# Minibinder replacements against the IF2α S1 domain

The target is the S1 motif domain of translation initiation factor 2 subunit alpha from Thermoplasma acidophilum.

Target sequence: GDLVVVKITEVKNFGANGVLEEYPGVEGYIHISEVATGWVKHIRSYLREGQRVVCKVIGVNPERKVVDLSLK

Starting binder, 77 residues: SARIRAFMRQKVQEIADRIEEFEDRYELKKAQDDVADEVLEQAEADGLSEDEIDDIREALFNAFIAIIERFARLRSQ

Modelled complex:
Amino acid sequence: GDLVVVKITEVKNFGANGVLEEYPGVEGYIHISEVATGWVKHIRSYLREGQRVVCKVIGVNPERKVVDLSLK
Amino acid sequence: SARIRAFMRQKVQEIADRIEEFEDRYELKKAQDDVADEVLEQAEADGLSEDEIDDIREALFNAFIAIIERFARLRSQ
């Protein structure tokens, strides 16, 4: 798990999409289970579109240039 | 109500039935997000109270974690 800076582009009910500013063309997804320890009732209490957050990379699909991200 | 919970169980089961078809955790998690949107949109359309919708959110959350854990165990073999 490397740390990356992610700019959140879309916040959905159970996840958030973002772009990795350090790696152009690479996108990431933060599943609600990776936002905080324990149950997260509303993801929008933690993440907003346009926000920059530091995330851990917990999975990579290099062919599709997408990464699975964690805030925990 | 019973109708939305049956719908939720159906949609969650569809993901569980396809668990071996997902390429990776990223694809599984994206599918879960789509299911959550469908279930919560239907719950709103059915007029569920905030407390009932909170119960639905918690049920989805727990089910999704269980499926993610099962996916991880299947792929570690």

The site spans target strands bearing Y29, H31, V66 and D68 and loops bearing K12, N13, F14 and W39. Binder helices 2 and 3 cover it. Every structure and binding effect here is computed, not measured. Each mutant derives from the reference, the best design so far.

## F7->L + A63->S

Neither F7 (helix 1) nor A63 (helix 3) steadily touches the target. Predicted affinity declines from the reference. The new residues also lack steady contacts, so the interface offers no explanation.

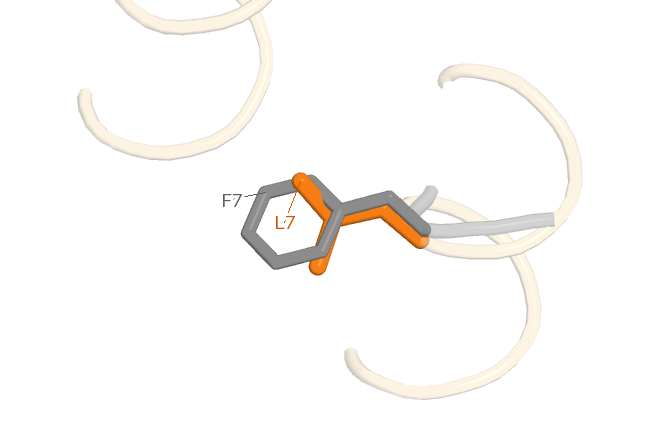
F7->L, with no target residue nearby; close-ups show old side chains gray, new ones orange and target residues blue. In every panel, a dashed line is a polar contact in that particular model; only those that persist from model to model count as bonds in the text.

## Y26->R + R57->A + E58->R

Y26 (helix 2) lies against target Y29 and V66; R57 and E58 (helix 3) meet target H42 and W39, respectively. If tested, this mutant should come out far behind the reference. It has no reliable placement, leaving the cause unresolved.

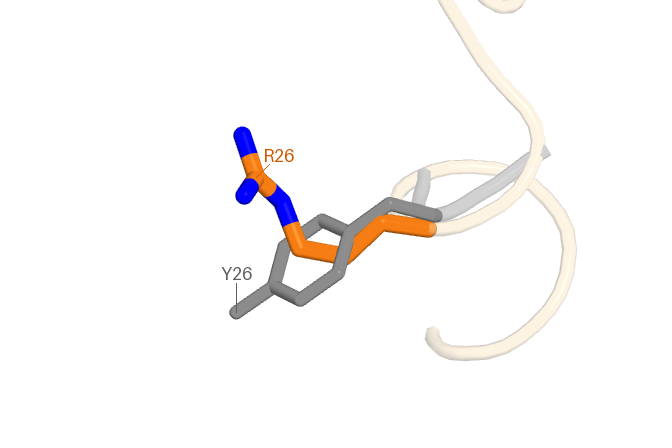
Y26->R, old binder overlaid on the new pose, with no target residue nearby.

## Y26->H + E58->F + I65->V

Binder Y26 and E58 change alongside I65, which touches target S33. Carrying these replacements, the binder is severely impaired in predicted binding. Its position is uncertain; disturbed packing on either helix could be responsible.

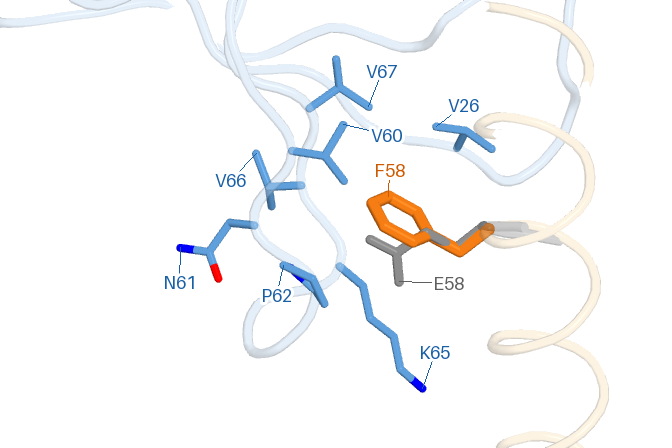
E58->F, old binder overlaid on the new pose, with target V60, N61 and V66.

## Y26->N + D54->N + R57->K

Binder Y26 and R57 change alongside D54 (helix 3), a salt-bridge partner of target K41. The modelled complex is far less stable. No dependable arrangement emerges, though losing an aromatic ring and a paired charge may contribute.

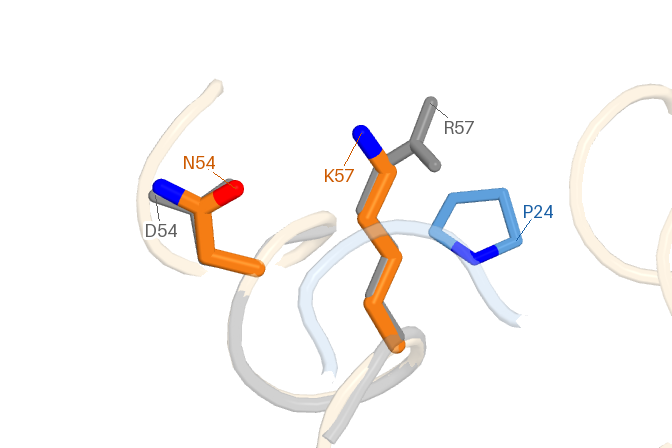
R57->K + D54->N, old binder overlaid on the new pose, with target P24.

## Y26->R + D37->E

Binder Y26 changes with D37 (helix 2), which pairs with target K12 and hydrogen-bonds to target N13. Predicted binding strength shrinks sharply. Placement is again unreliable. The shared loss of Y26 suggests it matters, without isolating it.

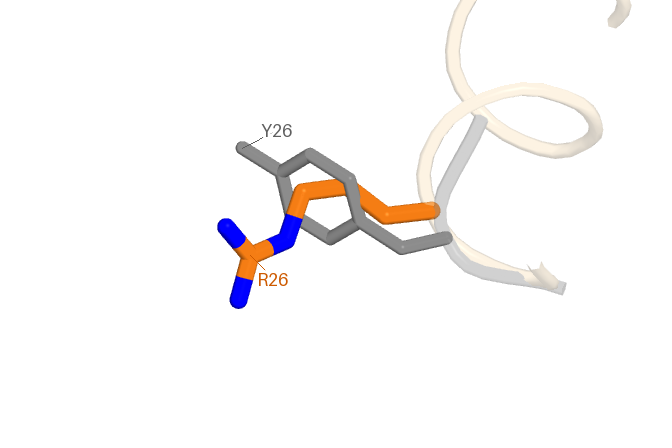
Y26->R, old binder overlaid on the new pose, with no target residue in range.

## E58->R + F61->Y + I65->V

On helix 3, between E58 and I65, F61 nestles among target F14, I32, S33, G38 and W39. Predicted affinity improves, and this mutant becomes the reference. R58 still meets target W39, V65 grazes target S33, and Y61 hydrogen-bonds to the target's G38 backbone. The added hydroxyl plausibly helps, but shares credit with the other replacements.

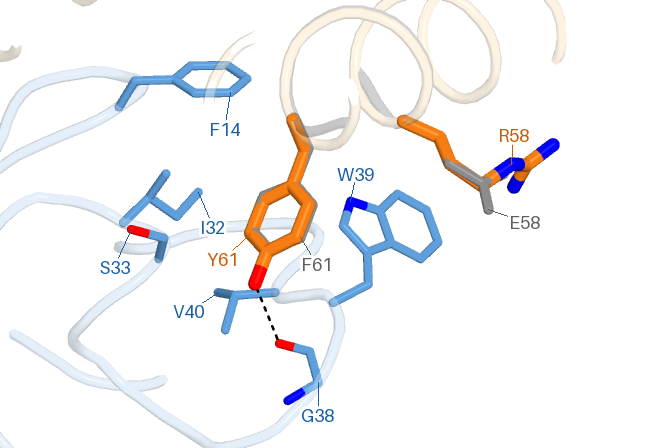
F61->Y + E58->R with target F14, I32, S33, G38 and W39.

## E23->Q + K29->W + A36->W

Binder loop residue E23 bonds with target N61 and R64. On helix 2, K29 pairs with target D68 and A36 touches target F14. This mutant is expected to fall far behind the reference. Both tryptophans find packing, but the salt bridges from positions 23 and 29 vanish, as does K30's hydrogen bond to target N17. Bulk apparently cannot replace these polar contacts.

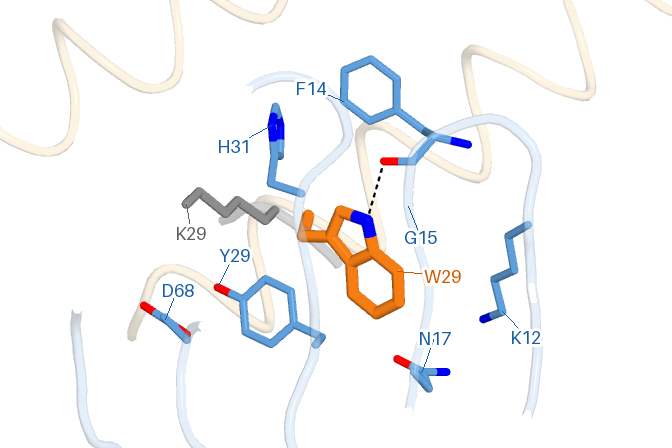
K29->W with target Y29, H31 and D68.

## R25->A

R25 (helix 2) bonds to the target's I58 backbone and D68 carboxylate. With alanine, the binder improves in predicted binding and becomes the reference. A25 only brushes target D68, so contacts do not explain the gain. Perhaps immobilizing and desolvating arginine costs more than its bonds return.

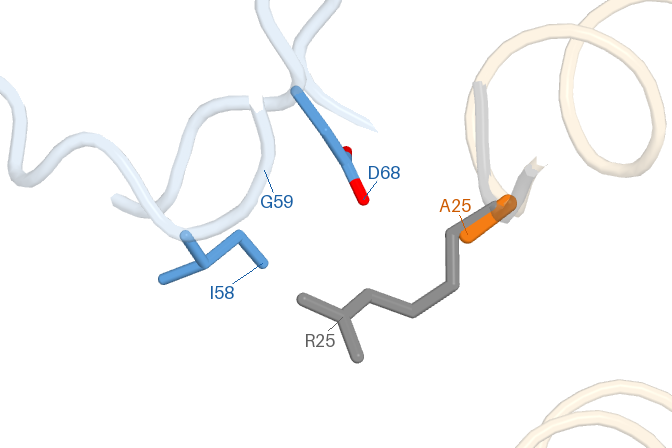
R25->A with target I58, G59 and D68.

## Y26->I + L40->H

Y26 now covers target Y29, V66 and V67; L40 (helix 2) rests against target N13. Following these replacements, the computed complex is much less stable. I26 meets target V66, V67 and D68 but loses Y29, H40 scarcely reaches target N13, and E27's salt bridge to target R64 disappears. Helix 2 may sit less snugly.

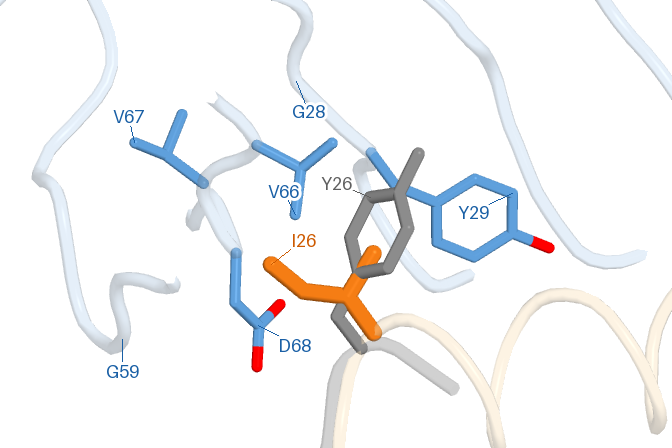
Y26->I with target Y29, V66, V67 and D68.

## E23->W + Q32->T

E23 pairs with target R64, and Q32 (helix 2) hydrogen-bonds to target H31. Predicted binding strength grows, making this the reference. W23 skims target N61 and E63, while T32 keeps the hydrogen bond. Binder D33 gains a bond to the target's G15 backbone, and Y61 gains packing against target F14. Shorter threonine may allow closer seating, though neither replacement is tested alone.

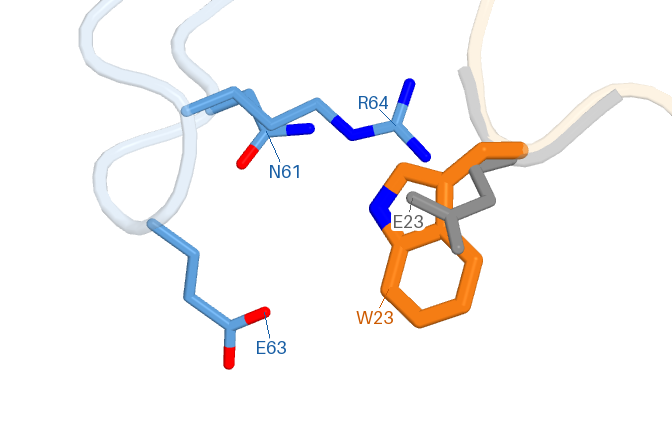
E23->W with target N61, E63 and R64.

## R58->L + Y61->V

R58 and Y61 both contact target W39, and Y61 also bonds to target G38. Predicted affinity declines steeply from the reference. The binder cannot be placed reliably; valine is probably too small to fill tyrosine's space, though L58 may contribute.

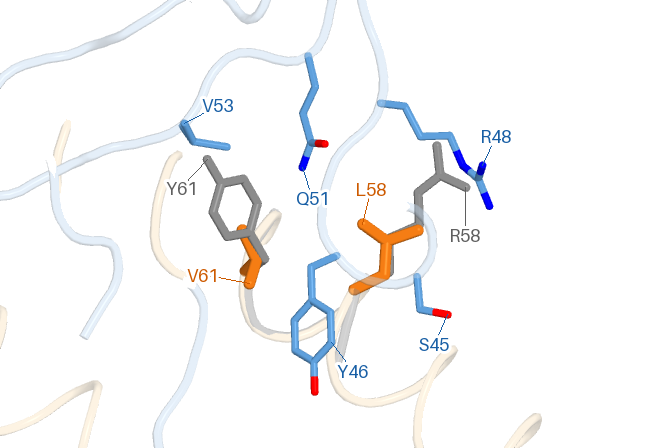
Y61->V + R58->L, old binder overlaid on the new pose, with target Y46, R48 and Q51.

## D34->E + R57->Y

D34 (helix 2) pairs with target K12; R57 contacts target N13 and H42. If tested, this mutant should trail the reference badly. Y57 reaches target F14, I32, K41 and the N13 backbone, but binder E34 loses the salt bridge and D33 its bond to target G15. The acidic cluster seems to need precise geometry.

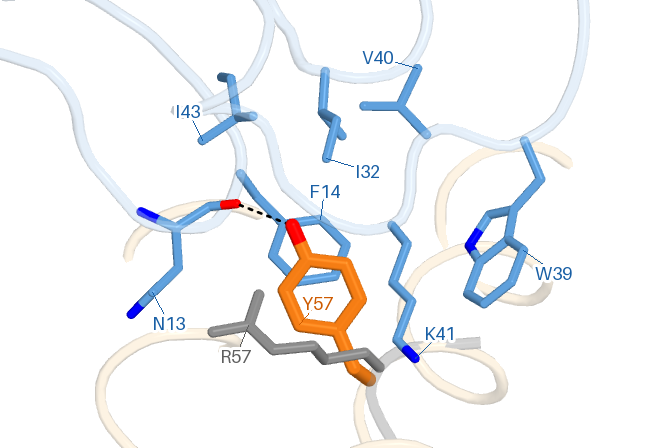
R57->Y with target N13, F14, I32 and K41.

## T32->A

T32 hydrogen-bonds to target H31. Carrying alanine, the binder is greatly impaired in predicted binding. A32 has no hydroxyl and makes no lasting contact. Because this replacement stands alone, it points strongly to the hydrogen bond's importance.

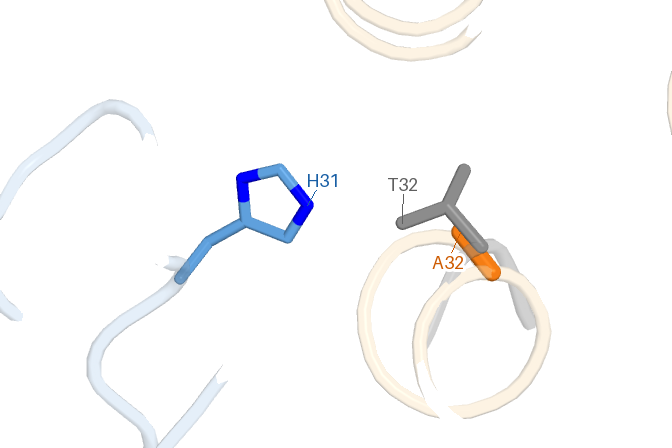
T32->A with target H31.

## L40->F + R57->I

L40 and R57 both contact target N13, and R57 also leans on target H42. The resulting complex is predicted to be far less stable. Its geometry is uncertain; a bulkier residue and a lost hydrogen-bond donor may suit this polar patch poorly.

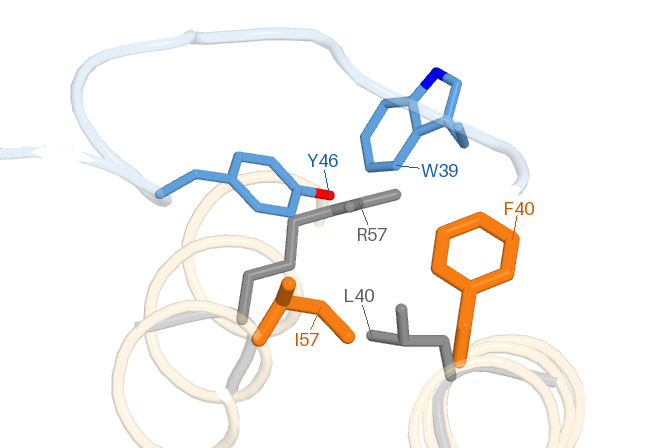
R57->I + L40->F, old binder overlaid on the new pose, with target W39 and Y46.

## K29->V + D37->T

K29 runs along target Y29 and H31 and pairs with target E34 and D68; D37 bonds to target K12 and N13. Computed binding strength shrinks greatly. V29 retains the ring contacts and T37 grazes target N13, but neither forms salt bridges, and K30 loses target N17 and Y29. Lost charge pairing is a likely cause.

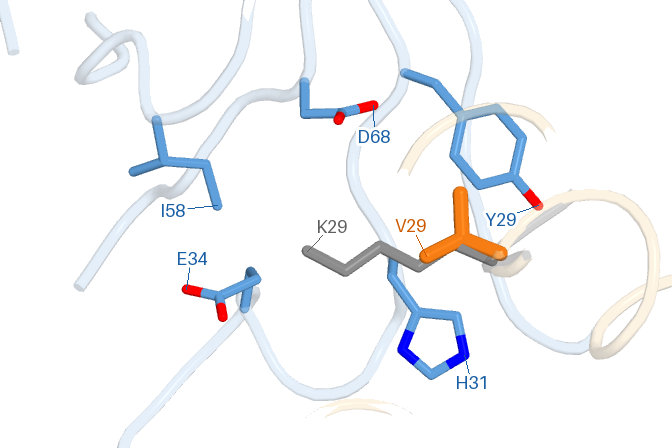
K29->V with target Y29, H31, E34 and D68.

## Y26->M

Y26 lies across target Y29, V66, V67 and D68. Predicted affinity drops below the reference. M26 keeps these neighbours, but K30's bond to target N17 and binder I68's contact with target H31 disappear. A rigid ring may position the binder better than a flexible chain.

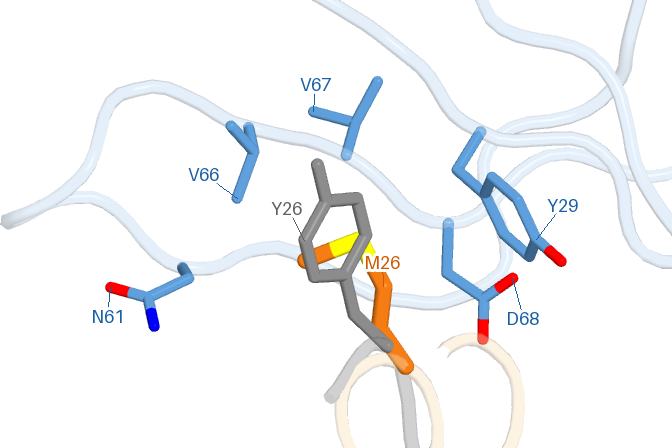
Y26->M with target Y29, V66, V67 and D68.

## W23->E + Y26->R + D33->A

Binder W23 and Y26 change with D33 (helix 2), which bonds to target K12, Y29 and the F14 and G15 backbone. This mutant is expected to finish behind the reference. A33 retains only packing against target F14. However, E23 bonds to target N61 and R64, and R26 lies against target Y29, V66 and D68, possibly cushioning the loss. Arginine at 26 therefore need not prevent docking.

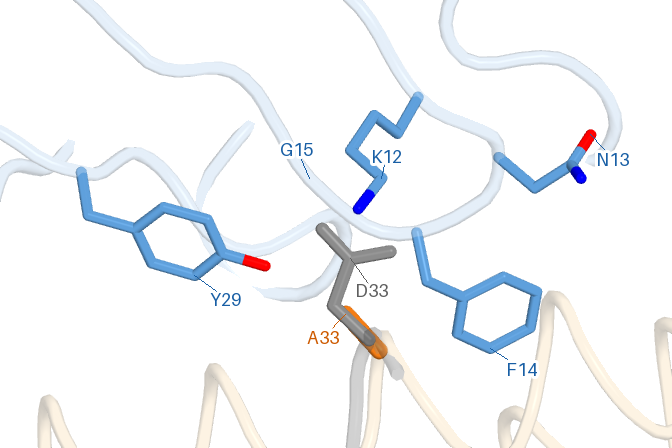
D33->A with target K12, F14, G15 and Y29.

## W23->E + L60->M + Y61->F

W23 lightly touches target N61 and E63, L60 (helix 3) meets target F14, and Y61 bonds to target G38. With these replacements, predicted binding is heavily impaired. No trustworthy placement results. Losing the hydroxyl may matter, but the starting binder docks with F61 and E23, so M60 or the changed background may contribute.

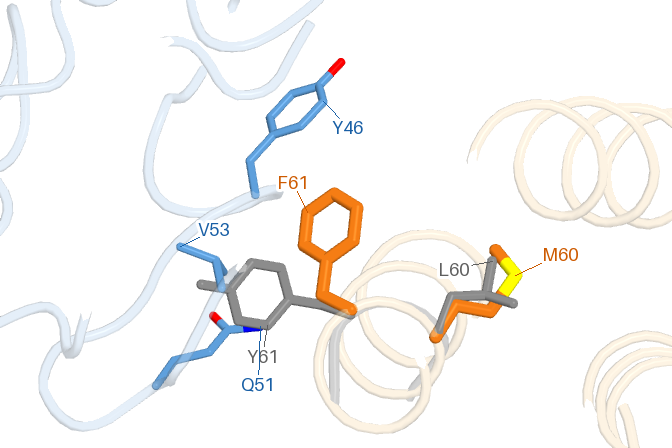
Y61->F + L60->M, old binder overlaid on the new pose, with target Y46, Q51 and V53.

## E23->W + R25->A + Q32->T + E58->R + F61->Y + I65->V

These retained replacements give the best design overall, predicted to bind far better than the start, with a confidently modelled interface.

Final sequence: SARIRAFMRQKVQEIADRIEEFWDAYELKKATDDVADEVLEQAEADGLSEDEIDDIRRALYNAFVAIIERFARLRSQ

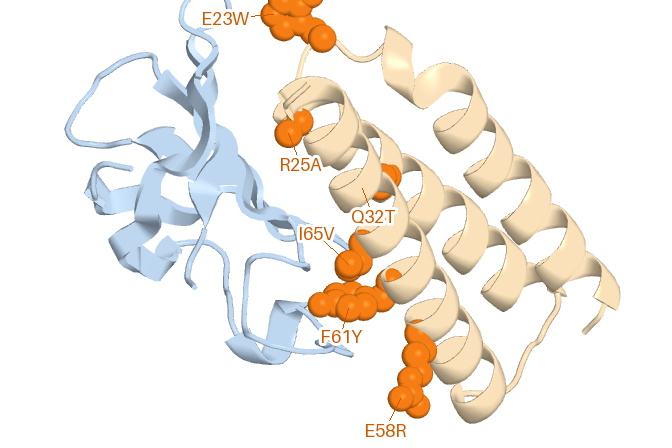
The final complex, target pale blue and binder pale orange, with side chains differing from the start as orange spheres.

## What the target wants

On binder helix 2, the predictions favor tyrosine at 26 against the target's strands and a hydrogen-bonding side chain such as threonine at 32 for target H31. At 25, alanine is preferred to arginine despite making less contact. Single replacements support each of these choices. Combined replacements suggest keeping K29 for target E34 and D68, and aspartates at 33, 34 and 37 around target K12.

On helix 3, they favor an aromatic residue at 61, apparently best as tyrosine reaching the target's G38 backbone. They also favor keeping R57 beside target N13 and H42. Binder A36, L60 and F64 supply nonpolar cover for target F14, though none is tested alone.

The predictions argue against removing the ring at 26 or 61, the hydrogen bond at 32 or the paired charges at 29, 33 and 37, even when bulkier residues offer new packing.